Designing a minibinder against an archaeal NusA-like factor

The target is an archaeal NusA-like transcription termination signal-binding factor, possibly a single domain of it: MVRIKLDTDSLRFVGLFESVTGARVKDCIVGNNKIIFVVEEGQAGLAIGRRGSNIVALQNKLNKKVEVIEFSQDPVKFASNIFHPAKLGRSYVSTDSSGNSILHLSPESDKGLVKSKFKYATQLIKRYHNITIVRLT

The starting design is a minibinder of 63 residues: SQEEEIEEFIRLMKALLERKIKRGYSEEELEEWVDRKLEEATGDVGAVRKELIKYVKELVAAQ

The two are predicted to dock like this:
Amino acid sequence: MVRIKLDTDSLRFVGLFESVTGARVKDCIVGNNKIIFVVEEGQAGLAIGRRGSNIVALQNKLNKKVEVIEFSQDPVKFASNIFHPAKLGRSYVSTDSSGNSILHLSPESDKGLVKSKFKYATQLIKRYHNITIVRLT
Amino acid sequence: SQEEEIEEFIRLMKALLERKIKRGYSEEELEEWVDRKLEEATGDVGAVRKELIKYVKELVAAQ
């Protein structure tokens, strides 16, 4: 049996986020007790609101933690946005002999934070960029 | 039912497209957003895509 699978629930979260913030949402990723909104470039300030007021309002309405990440067309910059406030040093993309695109990240600060976010950061990066593998160096 | 799930998805997509056009999204941006959401789907979404793209064009024409 061929069945169409659609993510209708994420649309409800996108709708609420845009209504509360006015920010342009690119995507929404639902975790256990956290929702991650990826907003278009330049939209993070509007999404967060003054002193985080929009984030607080969203968390109250959704009864979940909310994180905002600004999209970038540059995978290195996108990774930097995901790992903020941790600093990334020399980071770059390479291609291995099998044709895999590898994003190399070099944390300079807050390495514990980087490790804790690594799983979902990899998921986000691979979703928006032609990156096969994300490595910490 | 599968048909009810598809109809609900289309209804929500149309509502969001209406909001996005009022926020200044271009026809190209709306069509790209439709395609991105359908890339997340599994199965043959051709009819769903066709209906949503038709709706985007109707919204743009009504501007």

The site centers on a target helix bearing T8, S10, L11, R12, V14, G15 and E18, preceded by a loop from R3 to D7. Nearby are the target's R24 to I29 and a helical patch from K126 to Y128. The binder meets this surface with two helices and the loop after each. All structures and changes in binding here come from computer prediction, not from laboratory measurement.

Each trial swaps binder residues in the working design, the best one so far, and is compared with it.

1. What do R23E, Y25T and A41E do together? R23, on the binder's first helix, forms a salt bridge with target E18. In the loops, binder Y25 rests against target R24, and A41 grazes target K5 and L6. Result: The swaps are predicted to impair binding. E41 gains hydrogen bonds to the target backbone, but T25 loses contact, E23 puts a negative charge beside target E18, and binder K20 loses its bridge to that residue. Repulsion there plausibly contributes.

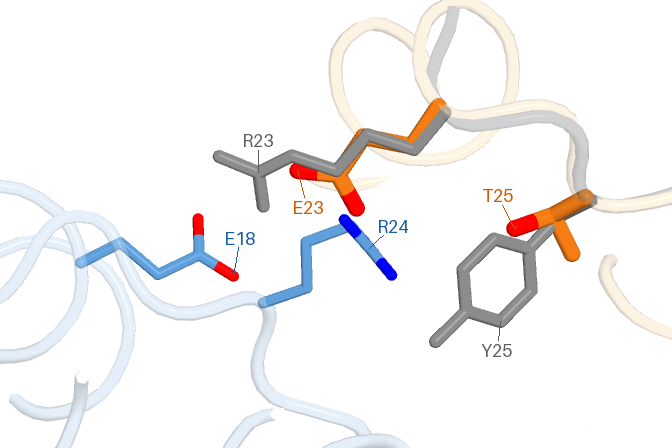
R23E and Y25T near target E18 and R24, with the old binder overlaid on the new pose; in close-ups, old side chains are gray, new ones orange and target residues blue. Dashes in these pictures mark polar contacts in a single prediction; some don't hold up in repeat predictions, and the text doesn't count them.

2. How does the design take K37I with T42V? K37, on the second helix, hydrogen-bonds to target S10, pairs with D27 and leans on L11. Binder T42, in the following loop, shares a backbone hydrogen bond with target K5. Result: This pair is computed to be unfavorable. V42 keeps the backbone bond, while I37 retains only the L11 contact. The likely cost is lysine's charged tip, whose polar interactions isoleucine cannot supply.

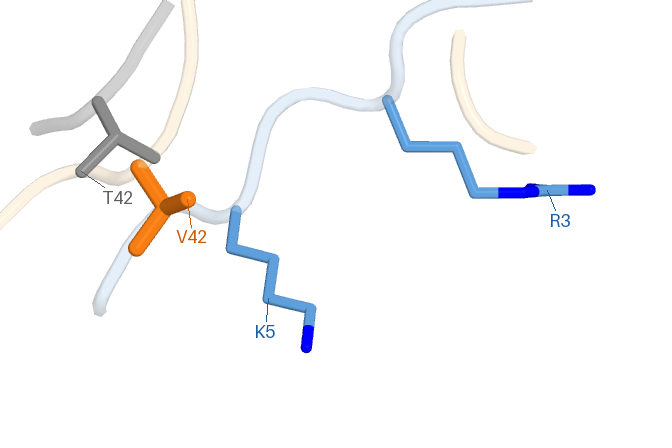
T42V beside target R3 and K5.

3. What follows from L16M and G24A? L16, on the first helix, sits against target L11, and the binder's loop residue G24 brushes target R24. Result: Binding is predicted to diminish sharply, and no reliable complex emerges. Methionine may fit less snugly than leucine, or the turn may need glycine's backbone freedom; the trial cannot separate these.

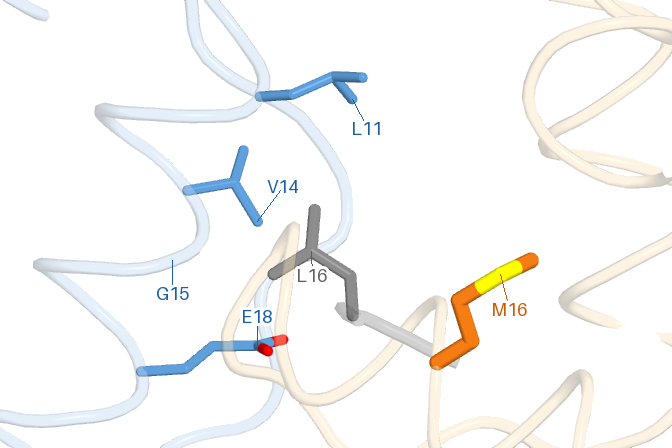
L16M, overlaid on the earlier pose, with target L11, V14, G15 and E18.

4. What about F9M with E29D? F9, on the first helix, nestles among target L6, D7, T8 and L11. E29, on the second, forms a salt bridge with target R24. Result: The combination is computed to be strongly unfavorable, leaving the binder's placement uncertain. Methionine lacks the broad, flat face of a ring, and aspartate has less reach than glutamate, so either could matter.

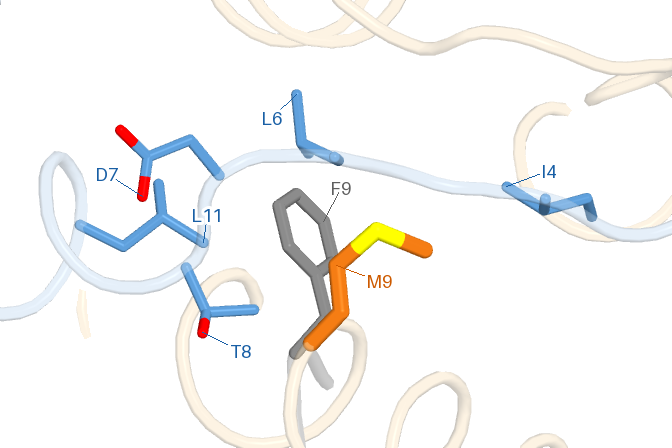
F9M among target I4, L6, D7, T8 and L11.

5. Where do M13Q and E40D lead? M13, on the first helix, touches target L11. Binder E40, on the second, pairs with target R127 but lies near the like charges of D7 and D27. Result: These swaps are predicted to impair binding severely, and the model finds no convincing arrangement. A polar amide probably suits the hydrophobic L11 poorly, though the shortened acid may share the blame.

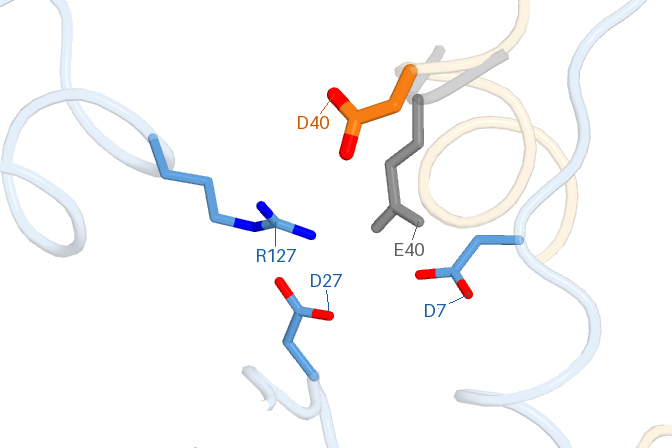
E40D, overlaid on the earlier pose, with target D7, D27 and R127.

6. How do L12F and L38N fare? L12, on the first helix, lies against target L11 and R12, while L38, on the second, just reaches target L6. Result: They are predicted to diminish binding. F12 adds contact with target T8, but N38 leaves the target and binder K37 loses its hydrogen bond to target S10. The larger ring may shift the fit, or asparagine may loosen the binder's core.

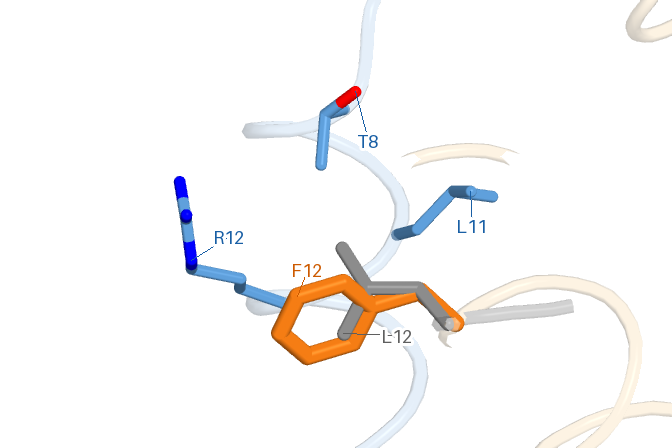
L12F with target T8, L11 and R12.

7. What happens with E40W and G43D? Binder E40 bridges to target R127, and G43, in the loop beyond it, skims target R3 and I4. Result: The change is computed to be unfavorable. W40 lies against R127, and D43 makes no lasting contact. Hydrogen bonds from binder Q2 and T42 to the backbone of target I4 and K5 disappear, suggesting that the fit along this target loop is disturbed.

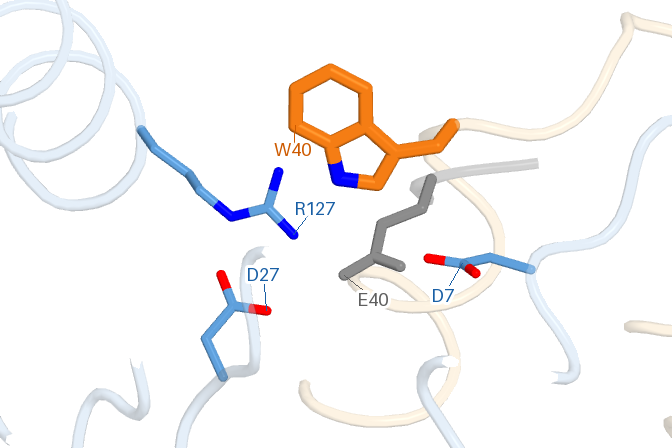
E40W near target D7, D27 and R127.

8. What is the effect of E8Y with E40K? Binder E8, on the first helix, forms a salt bridge with target R12, as binder E40 does with target R127. Result: Predicted binding is essentially unchanged, and the working design stays. Both bridges go: Y8 settles on target T8, and K40 sits near the like charge of R127. Neither bridge seems essential, though new packing and less repulsion from target D7 and D27 may offset their loss.

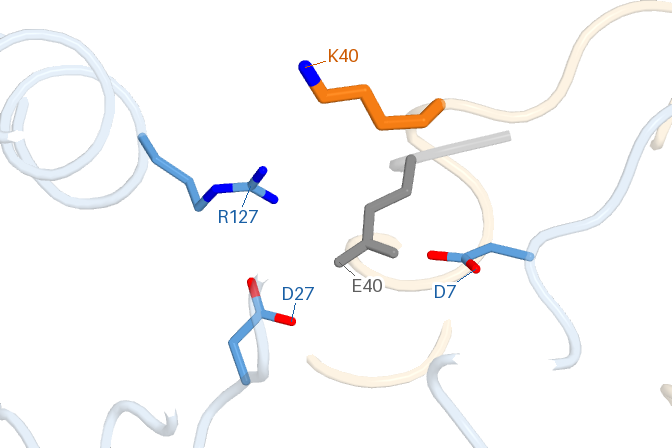
E40K near target D7, D27 and R127.

9. What does L12F do alongside A41V? Binder L12 contacts target L11 and R12, and the small loop residue A41 only grazes target K5 and L6. Result: The pair is predicted to diminish binding greatly, with no dependable docking. L12F still gave a defined complex in trial 6, so the branched valine may be crowding a tight spot, alone or together with the ring.

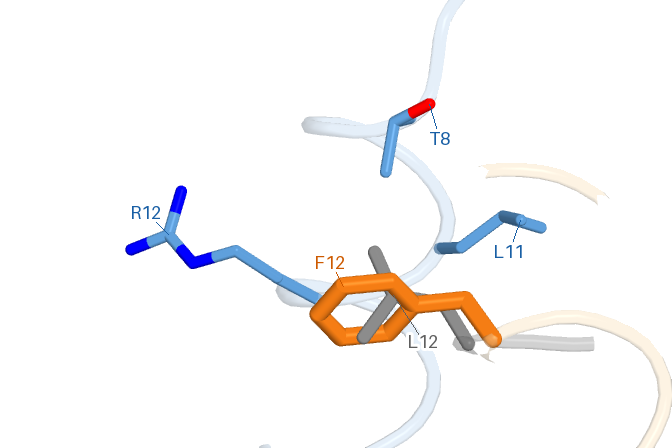
L12F against target T8, L11 and R12.

10. How does the interface respond to E5R and E8L? These glutamates on the first helix pair with target R3 and R12, respectively. Result: The swaps are predicted to impair binding. R5 has no stable partner, and L8 touches target T8. Since trial 8 tolerated losing the R12 bridge, suspicion falls more on position 5, where a positive charge replaces the partner of a target arginine.

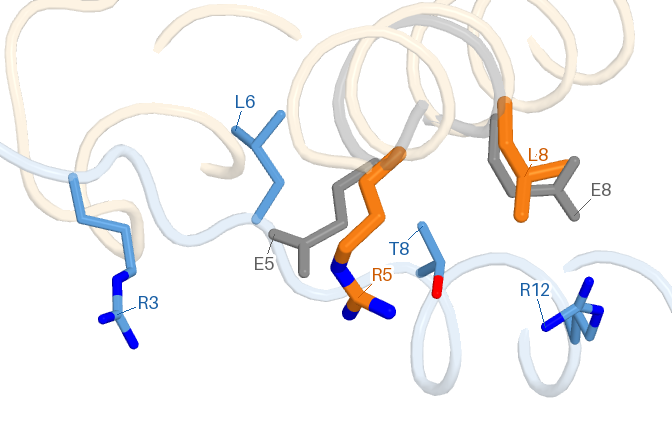
E8L and E5R with target R3, L6, T8 and R12.

11. What comes of F9I and T42Q? Binder F9 covers target L6, D7, T8 and L11, and binder T42 bonds backbone to backbone with target K5. Result: This is computed to be highly unfavorable, and the complex is no longer well defined. Together with trial 4, it hints that hydrophobicity without a ring is insufficient at position 9, although both trials include another swap.

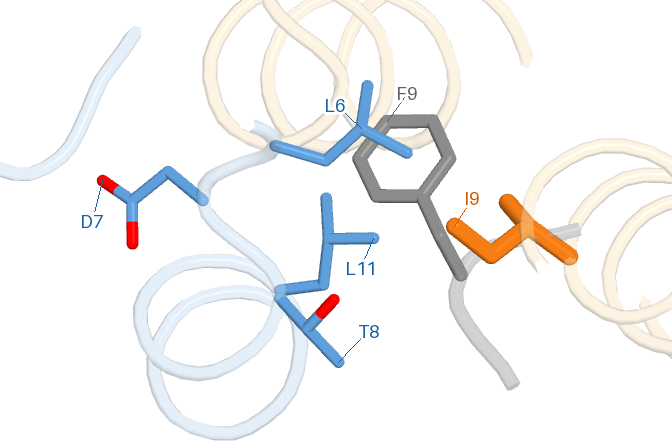
F9I, overlaid on the earlier pose, with target L6, D7, T8 and L11.

12. What if L12F comes with K37N and L38F? Binder L12 touches target L11 and R12, K37 engages target S10, L11 and D27, and L38 lightly meets target L6. Result: The trio is predicted to impair binding heavily, leaving no trustworthy placement. Asparagine cannot form lysine's salt bridge, and two added rings may overfill the space around the helices.

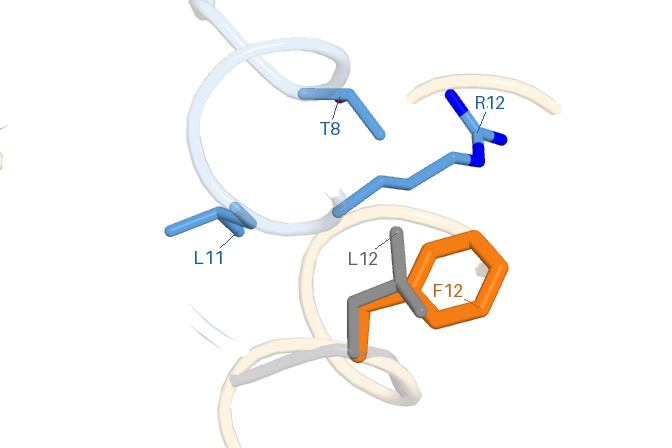
L12F, overlaid on the earlier pose, with target T8, L11 and R12.

13. What do R36Y and V45T bring? R36, on the second helix, rests on target Y128, and V45, in the following loop, brushes target I4 and L6. Result: They are predicted to improve binding, and both enter the working design. Y36 lies against target D27 and R127 and hydrogen-bonds to each, while T45 remains marginal. Some first-helix contacts lapse, including binder K20's bridge to target E18. Tyrosine is the likelier source of the gain, offering a ring and a hydroxyl without a positive charge near R127.

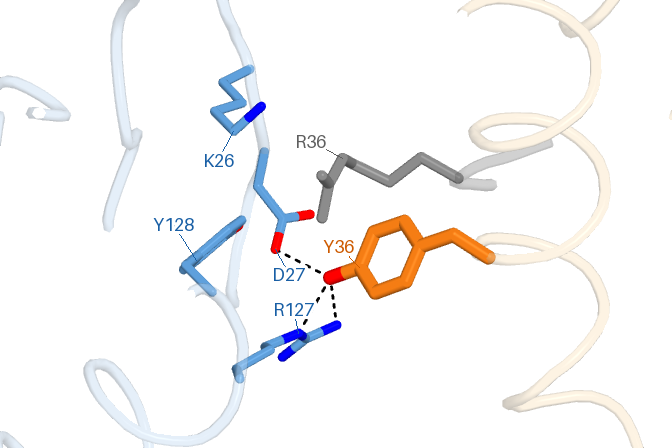
R36Y with target K26, D27, R127 and Y128.

14. How do F9Y and W33F play out? Binder F9 sits among target L6, D7, T8 and L11, and W33, on the second helix, touches target L11. Result: The pair is computed to be favorable and is carried forward. Y9 keeps all those neighbors, F33 reaches both target L11 and V14, and binder K20 regains its bridge to target E18. The smaller ring at 33 may let the helices settle better, but neither swap is tested alone.

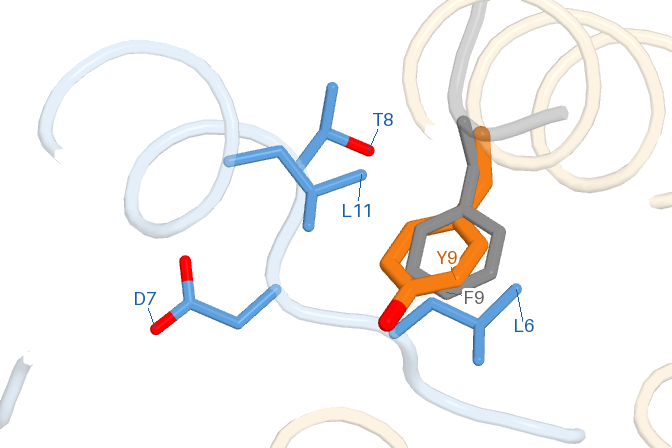
F9Y among target L6, D7, T8 and L11.

15. What do K20H, S26T and E32Q change? K20, on the first helix, pairs with target E18 and hydrogen-bonds to the backbone of target V25. The binder's loop residue S26 has no regular partner, and E32, on the second helix, bridges to target K26. Result: The swaps are predicted to boost binding, and all join the working design. H20 rests on target K26 and hydrogen-bonds to its backbone, while binder R23 resumes pairing with target E18. T26 and Q32 make no persistent contact. Histidine's fit may help, but with salt bridges both lost and gained, the contacts do not fully explain the improvement.

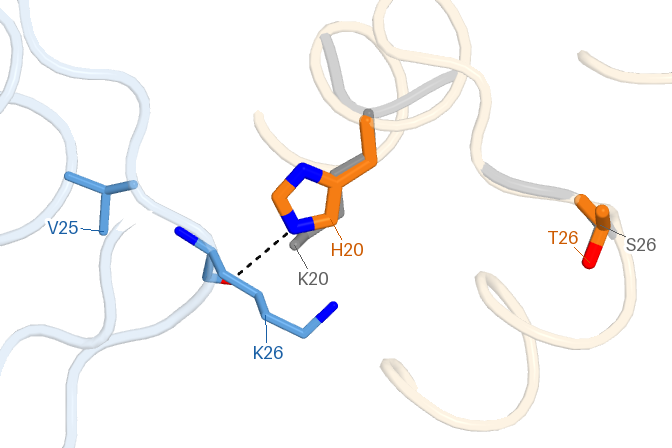
K20H and S26T near target V25 and K26, with the old binder overlaid on the new pose.

16. What results from Y9S, M13K and F33L? Binder Y9 covers target L6, D7, T8 and L11, M13 touches target L11, and F33 now lies against target D27. Result: Binding is predicted to diminish steeply, with no credible bound arrangement. Removing two rings and placing a charge beside L11 probably strips away much of the hydrophobic contact.

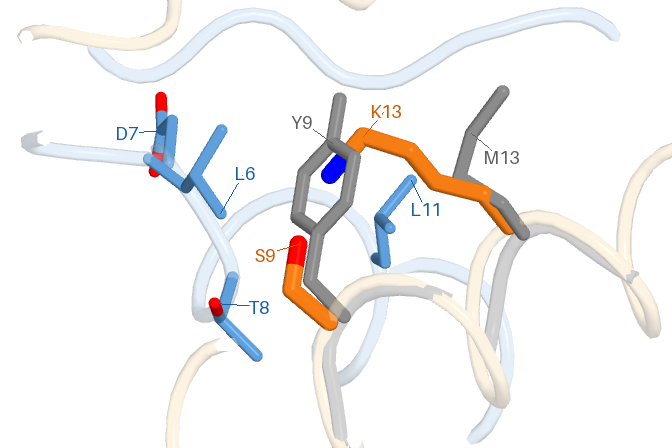
Y9S and M13K, overlaid on the earlier pose, with target L6, D7, T8 and L11.

17. How do M13Q, Y36M and L38K turn out? Binder M13 meets target L11, Y36 leans on target R127 and bonds to its backbone, and L38 grazes target L6. Result: The set is computed to be very unfavorable, and the binder finds no settled position. A polar residue at 13 again accompanies a large loss, though removing the tyrosine hydroxyl or placing lysine at 38 could also be responsible.

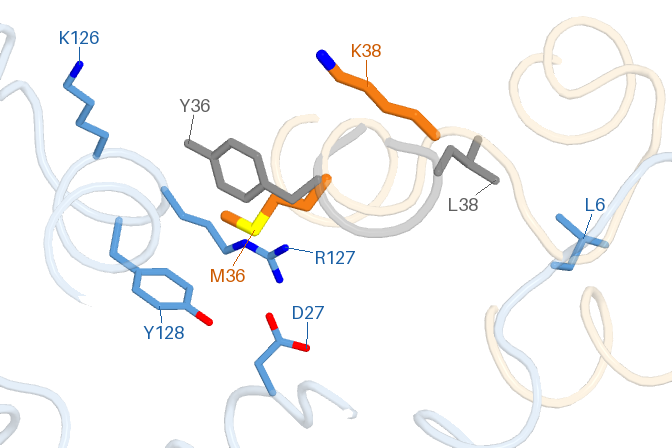
Y36M and L38K, overlaid on the earlier pose, with target L6, D27, K126, R127 and Y128.

The best design comes from trial 15 and carries F9Y, K20H, S26T, E32Q, W33F, R36Y and V45T. Its interface is confidently modelled, and it is predicted to bind far better than the start: SQEEEIEEYIRLMKALLERHIKRGYTEEELEQFVDYKLEEATGDTGAVRKELIKYVKELVAAQ

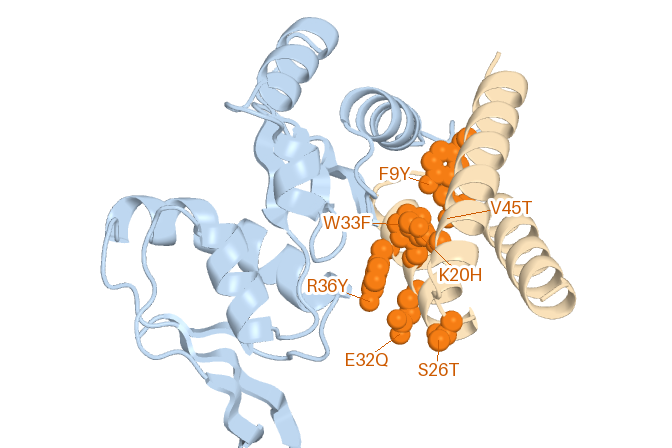
The whole final complex, with the target pale blue, the binder pale orange and side chains that differ from the start as orange spheres.

What does this target want from a binder? Because the swaps come in groups, preferences at single positions remain inferences. The predictions favor a hydrophobic face over target L6, L11 and V14, with an aromatic ring at binder position 9, leucines at 12 and 16, and methionine at 13. Around that face, they favor tyrosine at 36 against target R127, lysine at 37 for target S10 and D27, an acid at 5 for target R3, and arginine at 23 for target E18. Histidine at 20 and phenylalanine at 33 appear to suit target K26 and D27, while the salt bridges from binder positions 8 and 40 look negotiable.

The predictions disfavor variants that lose the ring at 9, make 13 polar, put phenylalanine at 12, replace K37 or L38, or reverse the charge at 5 or 23. They also favor leaving the binder's loop residues G24, A41 and G43 small, and preserving the backbone hydrogen bonds to target I4 and K5.